A minibinder against an NAD(P)H-dependent oxidoreductase from Bacillales

The surface covered by the binder on this Bacillales NAD(P)H-dependent oxidoreductase comprised two helical stretches, a strand and the loop leading into it. It presented a mixture of aromatic, aliphatic and polar side chains.

Target sequence: MKLLAIYGSSRKNGNTEALTKIVLQNLDKNSYNEIFLMDYQIKPIIDQRHTSTGFQRINDDYDNLAKELLNHDAILFATPLYWYGMSGQLKIFIDRFSQSIRSQEYDFKEEMKGKKIYLVIVGGESAPYTALPLVQQFQLICQFLELDFRGYIIGKGVKPLEVLEDEESILQAKQLGKKIKTDLFK

Starting binder sequence: MTEEDRKFLLRQYKYPLLYFVRVFNAPGGWESMTPEQRKYVRDIISMLGIDLTDEEIIELIKS

Predicted starting complex, target first:
């Protein structure tokens, strides 16, 4: 089984990436792929569900990334906590699922069904409380798509790489990595 | 995992537990929640990787 790690970070080498690397560090390098949404052009959804033509293809990177999503057995979403939610980049990507659900080229709900989902969130000192609405949002997304929401962690770090100084964050990341390794081995 | 690591990790469970005590308006704690509310809370906390007994949940909320 293969894992796709999707980063919603607005910069490289920040706290979210650093913590996620700890989650991945003991996985076989051939068992996962990583994508940073900031490296791609993904335009916001245009809601055409009630038009006579339906959803039209948008000329950007979304369709290729959706194919990557479908080709993996497990997905890890990694996001900073921005205004008590996921990053704007990640939200734009997830909103495009409305296009995929209505695609005539593939059955998105059927192909996503049963995939394992992991969530890494990093925010400030209060994130263990203030990120919980985001965890609930992911739970609802997973429920709607019949995904297997296997685990989440909430790291603490504001200054560059500060999350690596938080023992609780590091231990959570190591435990999540062990869970993922077990899940992928099956 | 070591017993020390388990004790350290269990502390993080207090955050979602206290959060849902407030959200569900359950001042009597775990036992004052409905079966549906307790199931929802368990679905969230089990994702942290350790399955807690009712006794452990009650103790964490009190502490």
């Amino acid at each position: 089984m293969k894992l796709l790690a999707i980063y919603g970070s607005s910069r490289k080498n920040g706290n979210t990436e650093a913590l996620t690397k700890i989650v991945l560090q003991n996985l076989d390098k051939n068992s996962y792929n990583e994508i940073f949404l900031m490296d791609y052009q993904i335009k916001p959804i245009i809601d055409q569900r009630h038009t006579s033509t339906g959803f039209q293809r948008i000329n950007d990177d979304y369709d290729n990334l959706a194919k990557e999503l479908l080709n993996h057995d497990a997905i890890l979403f990694a996001t900073p906590l921005y205004w008590y939610g996921m990053s704007g980049q990640l939200k734009i990507f997830i909103d495009r699922f409305s296009q995929s659900i209505r695609s005539q080229e593939y059955d998105f709900k059927e192909e996503m069904k049963g995939k394992k989902i992991y969530l890494v969130i990093v925010g400030g000192e209060s994130a263990p409380y203030t990120a919980l609405p985001l965890v609930q949002q992911f739970q609802l997304i997973c429920q709607f798509l019949e995904l297997d929401f296997r685990g989440y962690i909430i790291g603490k770090g504001v200054k560059p790489l500060e999350v690596l100084e938080d023992e609780e964050s590091i231990l959570q990341a190591k435990q999540l990595g062990k869970k993922i390794k077990t899940d992928l081995f099956k | 995992m070591t017993e020390e690591d388990r004790k350290f990790l269990l502390r993080q469970y207090k955050y979602p537990l206290l959060y849902f005590v407030r959200v569900f308006n359950a001042p009597g704690g775990w036992e004052s929640m409905t079966p549906e509310q307790r199931k929802y809370v368990r679905d969230i906390i089990s994702m942290l990787g350790i399955d807690l007994t009712d006794e452990e949940i009650i103790e964490l909320i009190k502490s």

All structures and all gains or losses in binding came from computation rather than experiment. Each variant was made from the running best and compared with it, beginning with the 63-residue starting binder, which could not be placed reliably on the target.

The first variant made I44N and M47Q in the binder's second helix, and predicted binding was reduced. Two hydrophobic side chains became polar amides, but neither design had a dependable placement, so no particular contact could be blamed.

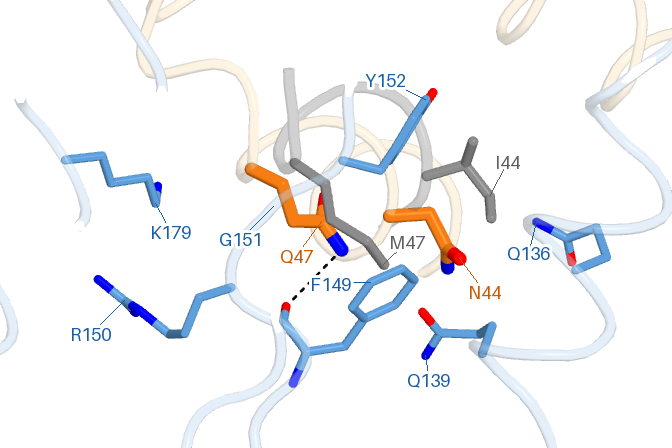
I44N and M47Q near target Gln139 and Tyr152, with old side chains in gray, new ones in orange and target residues in blue. Dashes in these pictures mark polar contacts in a single prediction; the text counts only contacts that most of the models share.

Pairing Q12A in the first helix with I44Q in the second was predicted to weaken binding. Binder Ile44 had again become an amide, although the companion change and the uncertain complex left the cause open.

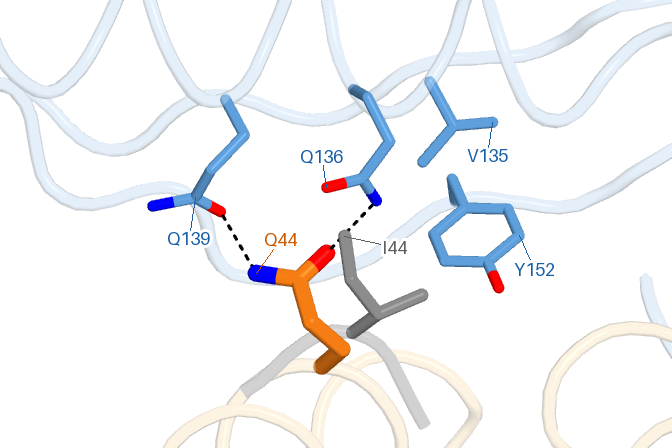
I44Q with target Val135, Gln136, Gln139 and Tyr152.

With M1Q and D5F, at the binder's amino terminus and early in its first helix, predicted affinity fell. The terminus became more polar and an acid became aromatic, but there were no trustworthy contacts to explain the result.

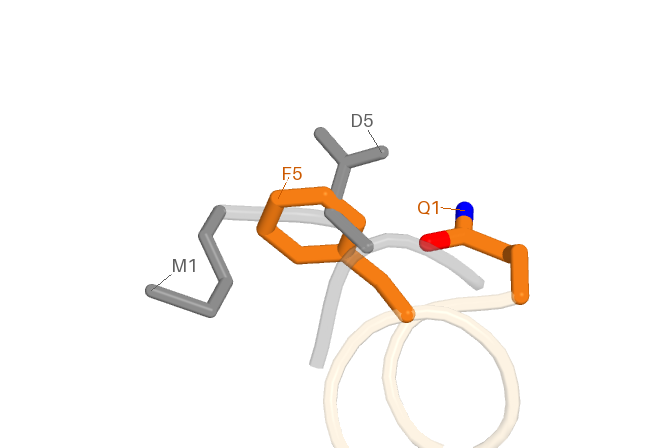
M1Q and D5F, with the old binder laid onto the new pose and no target residue near enough to draw.

The combination of F20S, M47E and L48F was predicted to diminish binding. It took a hydrophobic group from each helix and enlarged another, and the binder's position remained unresolved.

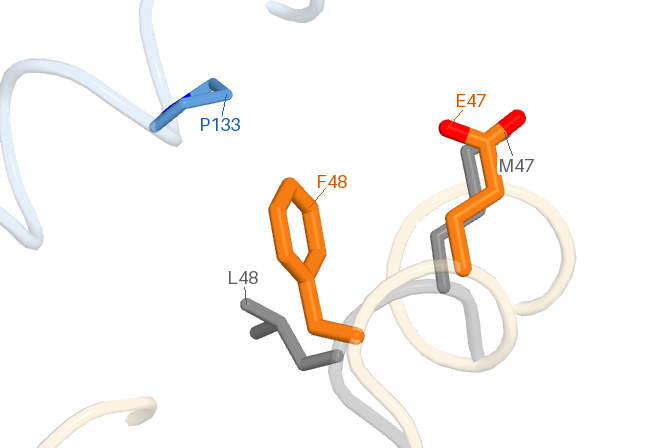
M47E and L48F near target Pro133, with the old binder laid onto the new pose.

Changing D5Y, Y15K and I44T together lowered predicted affinity. The first helix gained one aromatic ring and lost another, while position 44 became smaller and more polar. The model was too uncertain to say which mattered.

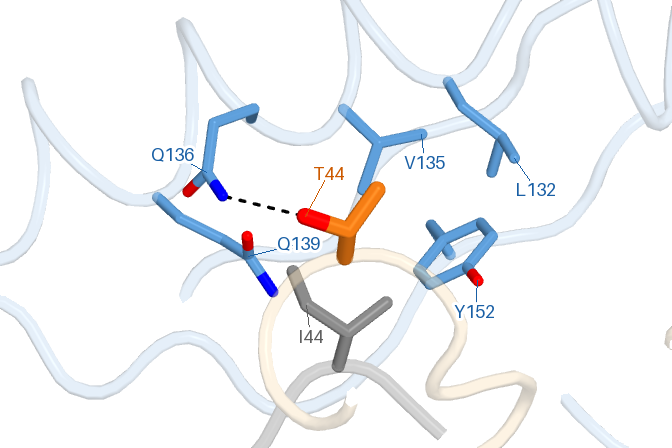
I44T with target Leu132, Val135 and Tyr152.

Y40F and D43A, both in the second helix, reduced predicted binding. They removed a hydroxyl and a carboxylate whose partners, if any, could not be identified. The starting binder remained the running best.

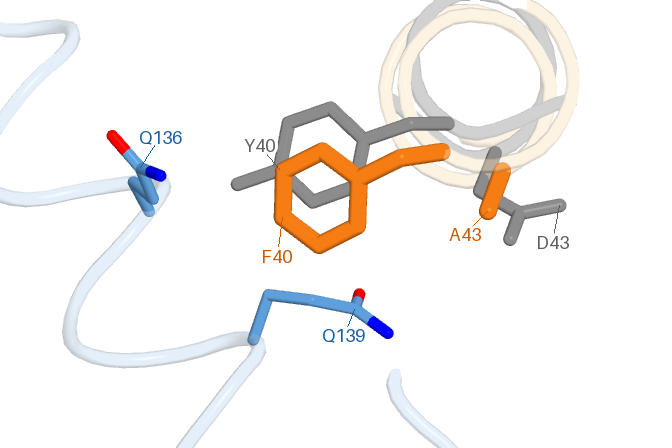
Y40F and D43A with target Gln136 and Gln139.

A variant carrying R11K, V23L and L48Q was predicted to strengthen binding and became the running best. The binder now had a well-defined position. Its Lys11 and Leu23 only grazed target Glu168 and Gln136, respectively, whereas its Gln48 lay against target Tyr152 and formed a hydrogen bond with it. Glutamine offers a polar tip that leucine lacks, which made L48Q the likeliest contributor, though it was not tested alone.

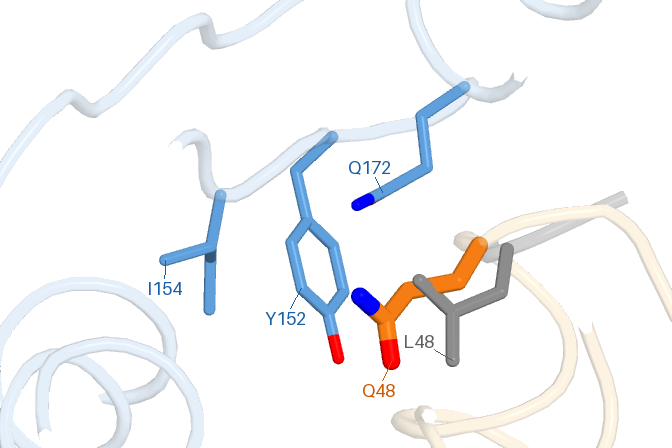
L48Q with target Tyr152, Ile154 and Gln172.

After F20R and R22A in the first helix, predicted affinity fell sharply. Binder Phe20 had made only glancing contact with target Gln136, and binder Arg22 had hydrogen bonded to target Tyr129. The variant could no longer be placed with confidence. Losing that bond may have mattered, as may putting a charge where an aromatic ring could have supported the binder's fold.

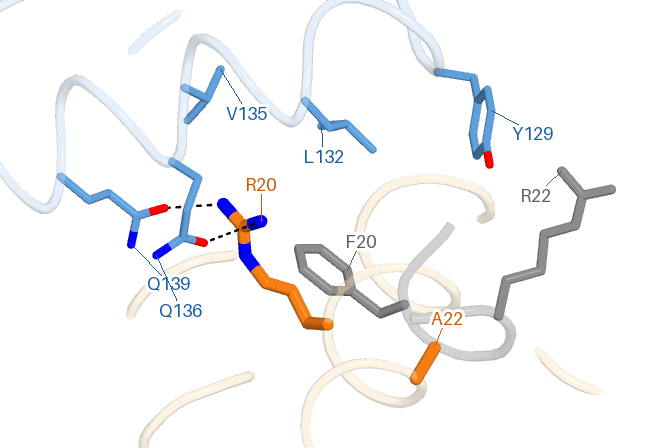
F20R and R22A with target Tyr129, Leu132 and Gln136.

Q12Y, Y40M and M47D together were predicted to weaken binding. Binder Tyr12 kept the contacts with target Gln172 and also reached Pro128, Glu168 and the backbone of Ile154. Binder Met40, however, merely brushed target Gln136, where tyrosine had hydrogen bonded to Gln136 and Gln139. Binder Asp47 gained a hydrogen bond to target Gln139 but gave up packing against Gly151. The losses in the second helix may have outweighed the added contacts.

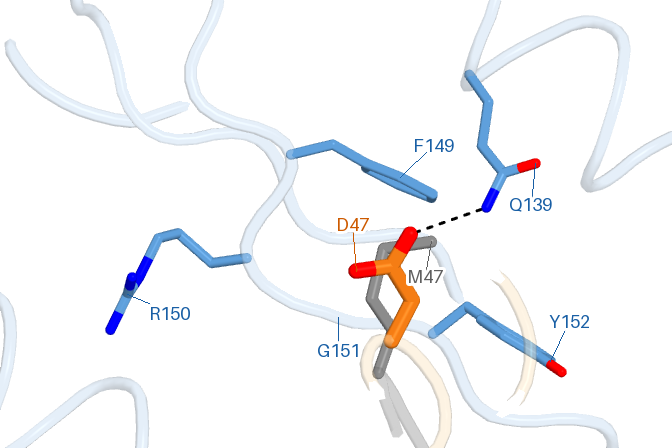
M47D with target Gln139, Phe149, Gly151 and Tyr152.

The changes K11R, M47G and Q48I greatly reduced predicted binding. Binder Lys11 had been peripheral, but Met47 had rested on target Phe149, Gly151 and Tyr152, with a hydrogen bond between its backbone and that of Tyr152. Glycine removed the side chain and tends to destabilize helices, while isoleucine could not reproduce the hydrogen bond of binder Gln48. Either could explain why the complex became uncertain.

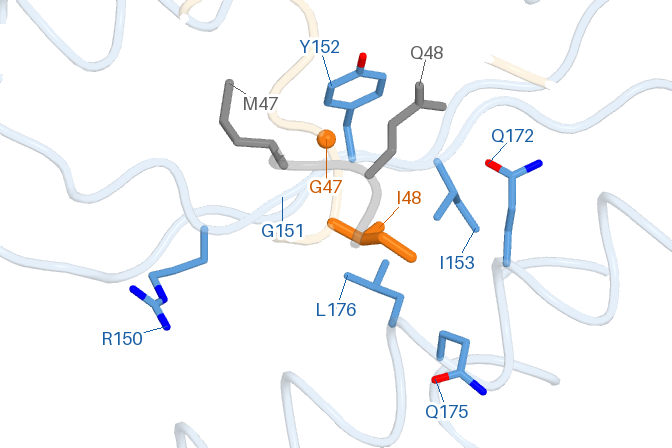
M47G and Q48I with target Gly151, Tyr152 and Gln172.

When I44H was combined with M47G and Q48I, predicted affinity dropped steeply. Binder Ile44 had packed against target Val135 and Tyr152, so all three changes altered residues gathered around that tyrosine. No reliable placement remained. The recurrence cast suspicion on the shared pair of changes without separating them.

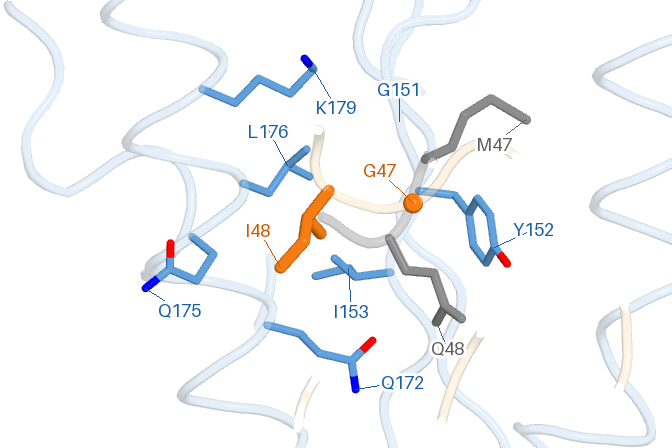
Q48I and M47G with target Tyr152, Ile153 and Gln175.

F8L, P16V and M47W were predicted to diminish binding. Binder positions 8 and 16 kept their target neighbors, and Trp47 added packing on target Gln139 and a hydrogen bond to the backbone of Phe149. Binder Lys11 also gained a salt bridge to target Glu168. Against this, binder Gln12 lost its hydrogen bond to target Gln172, and binder Ile44 lost contact with target Val135. The bulky indole may have shifted the fit, but the contacts did not clearly explain the decline.

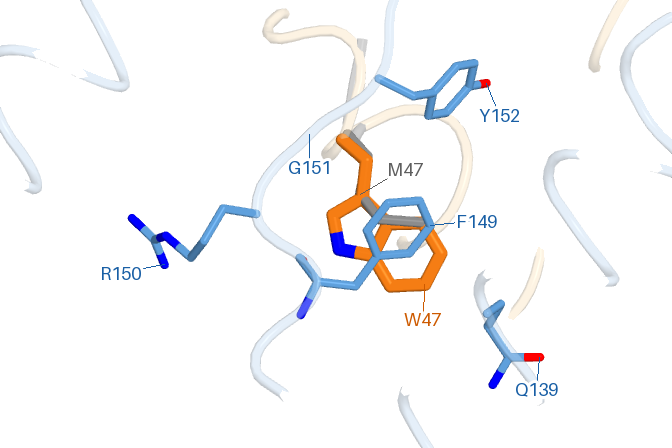
M47W with target Gln139, Phe149 and Tyr152.

With M1L and D5E, predicted affinity rose, and both changes joined the running best. Binder Leu1 retained methionine's contact with target Gln175 and added Leu171, a natural partner for an aliphatic side chain. Binder Glu5 lay against target Leu171 as aspartate had, and its extra methylene may have suited that nonpolar neighbor. New packing also appeared at binder Leu9, Pro16 and Tyr40, so the benefit may have been spread across the interface.

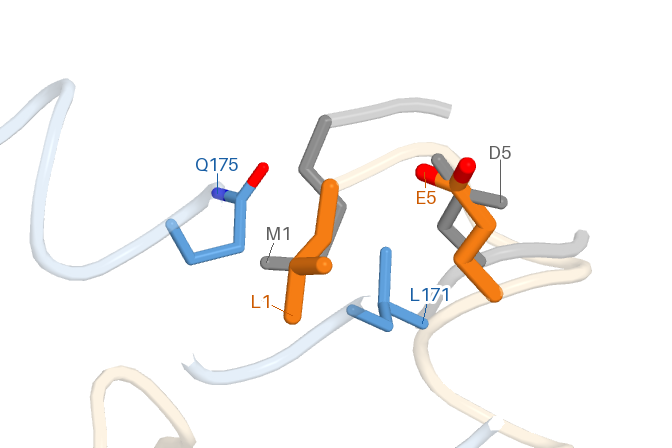
M1L and D5E with target Leu171 and Gln175.

Introducing Y40F and Q48F was predicted to weaken binding severely. In the running best, binder Tyr40 hydrogen bonded to target Gln136 and Gln139, and binder Gln48 to target Tyr152 and Gln172. Phenylalanine side chains could supply none of these bonds, and the variant had no dependable placement. This suggested that hydrophobic bulk was a poor substitute for a polar tip at one or both positions.

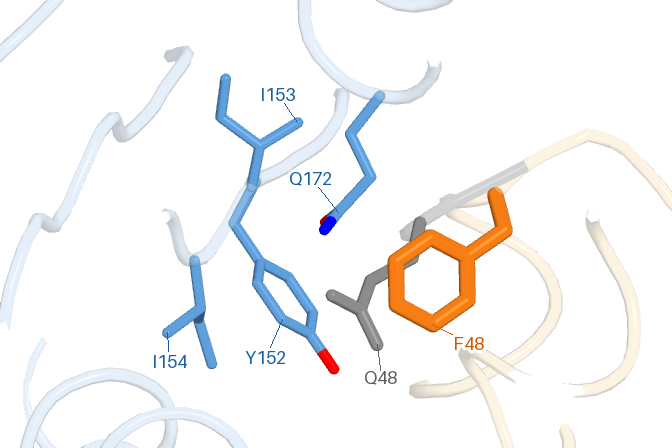
Q48F with target Tyr152, Ile154 and Gln172.

P16M and I44R brought a large fall in predicted affinity. Binder Pro16 had sat against target Pro128 and Tyr129, and binder Ile44 against target Tyr152, but the new contacts could not be established. A long, charged arginine plausibly fitted badly, in keeping with the other polar replacements at position 44, although methionine may have contributed.

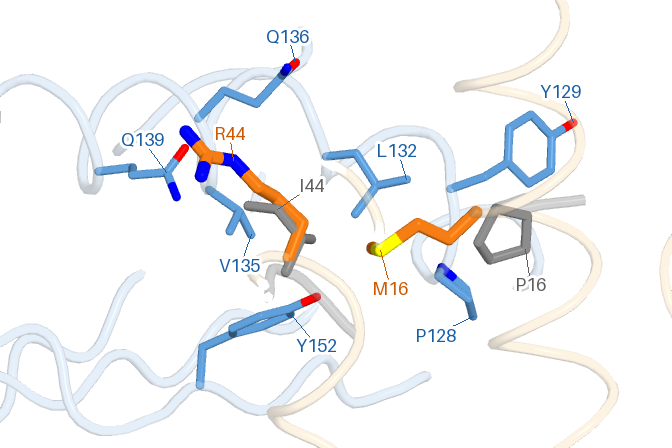
P16M and I44R near target Pro128, Tyr129 and Tyr152, with the variant laid onto the earlier design's pose.

F8I and P16H, both in the first helix, were predicted to boost binding and were kept. Binder Ile8 preserved the packing on target Glu167 and Glu168 and added Leu171. Binder His16 lay against target Pro128, Leu132 and Tyr152, hydrogen bonding to the Pro128 backbone and to Tyr152. Its imidazole thus linked a target helix to the strand as proline could not, and removing proline may also have steadied the binder's helix. Nearby, binder Gln12 gained a hydrogen bond to the backbone of target Ile154. The contributions of the two changes were not separated.

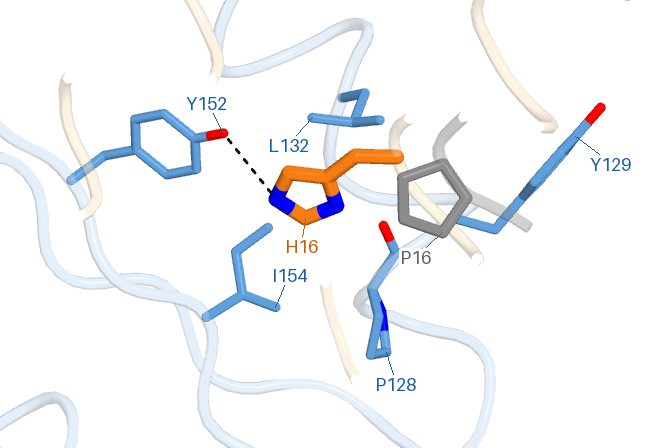
P16H with target Pro128, Leu132 and Tyr152.

This variant was the best overall, with predicted binding far stronger than at the start. It carried M1L, D5E, F8I, R11K, P16H, V23L and L48Q.

Final binder sequence: LTEEERKILLKQYKYHLLYFVRLFNAPGGWESMTPEQRKYVRDIISMQGIDLTDEEIIELIKS

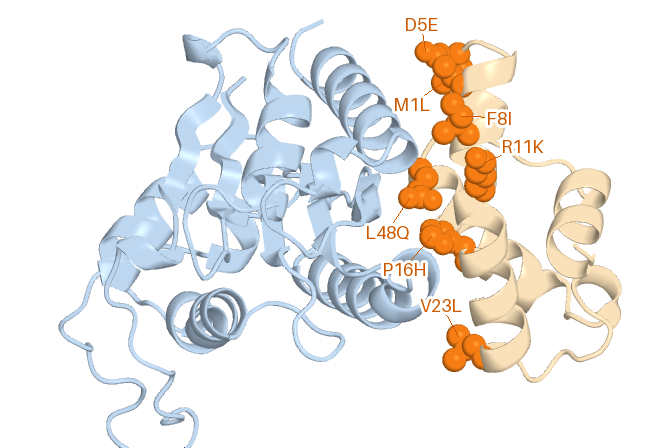
The whole final complex, with the target in pale blue, the binder in pale orange and side chains that differ from the start as orange spheres.

The predictions favored a binder whose first two helices converged on target Tyr152. At the binder's amino end, they favored aliphatic surface: Leu1 met target Gln175, while Glu5, Ile8 and Leu9 gathered around target Leu171. Further along, binder Gln12 and His16 offered polar groups to the target backbone, and the rings of binder Tyr15 and Tyr19 covered the helix bearing target Pro128, Tyr129 and Leu132.

In the binder's second helix, the predictions favored Tyr40, able to hydrogen bond to target Gln136 and Gln139, hydrophobic Ile44 and Met47 against the strand, and the amide of Gln48, which lay on target Tyr152 and bonded to Gln172. They argued against polar or charged residues at 44, glycine, polar residues or tryptophan at 47, and purely hydrophobic side chains at 40 and 48. Because changes always came in groups, each of these preferences remained an inference.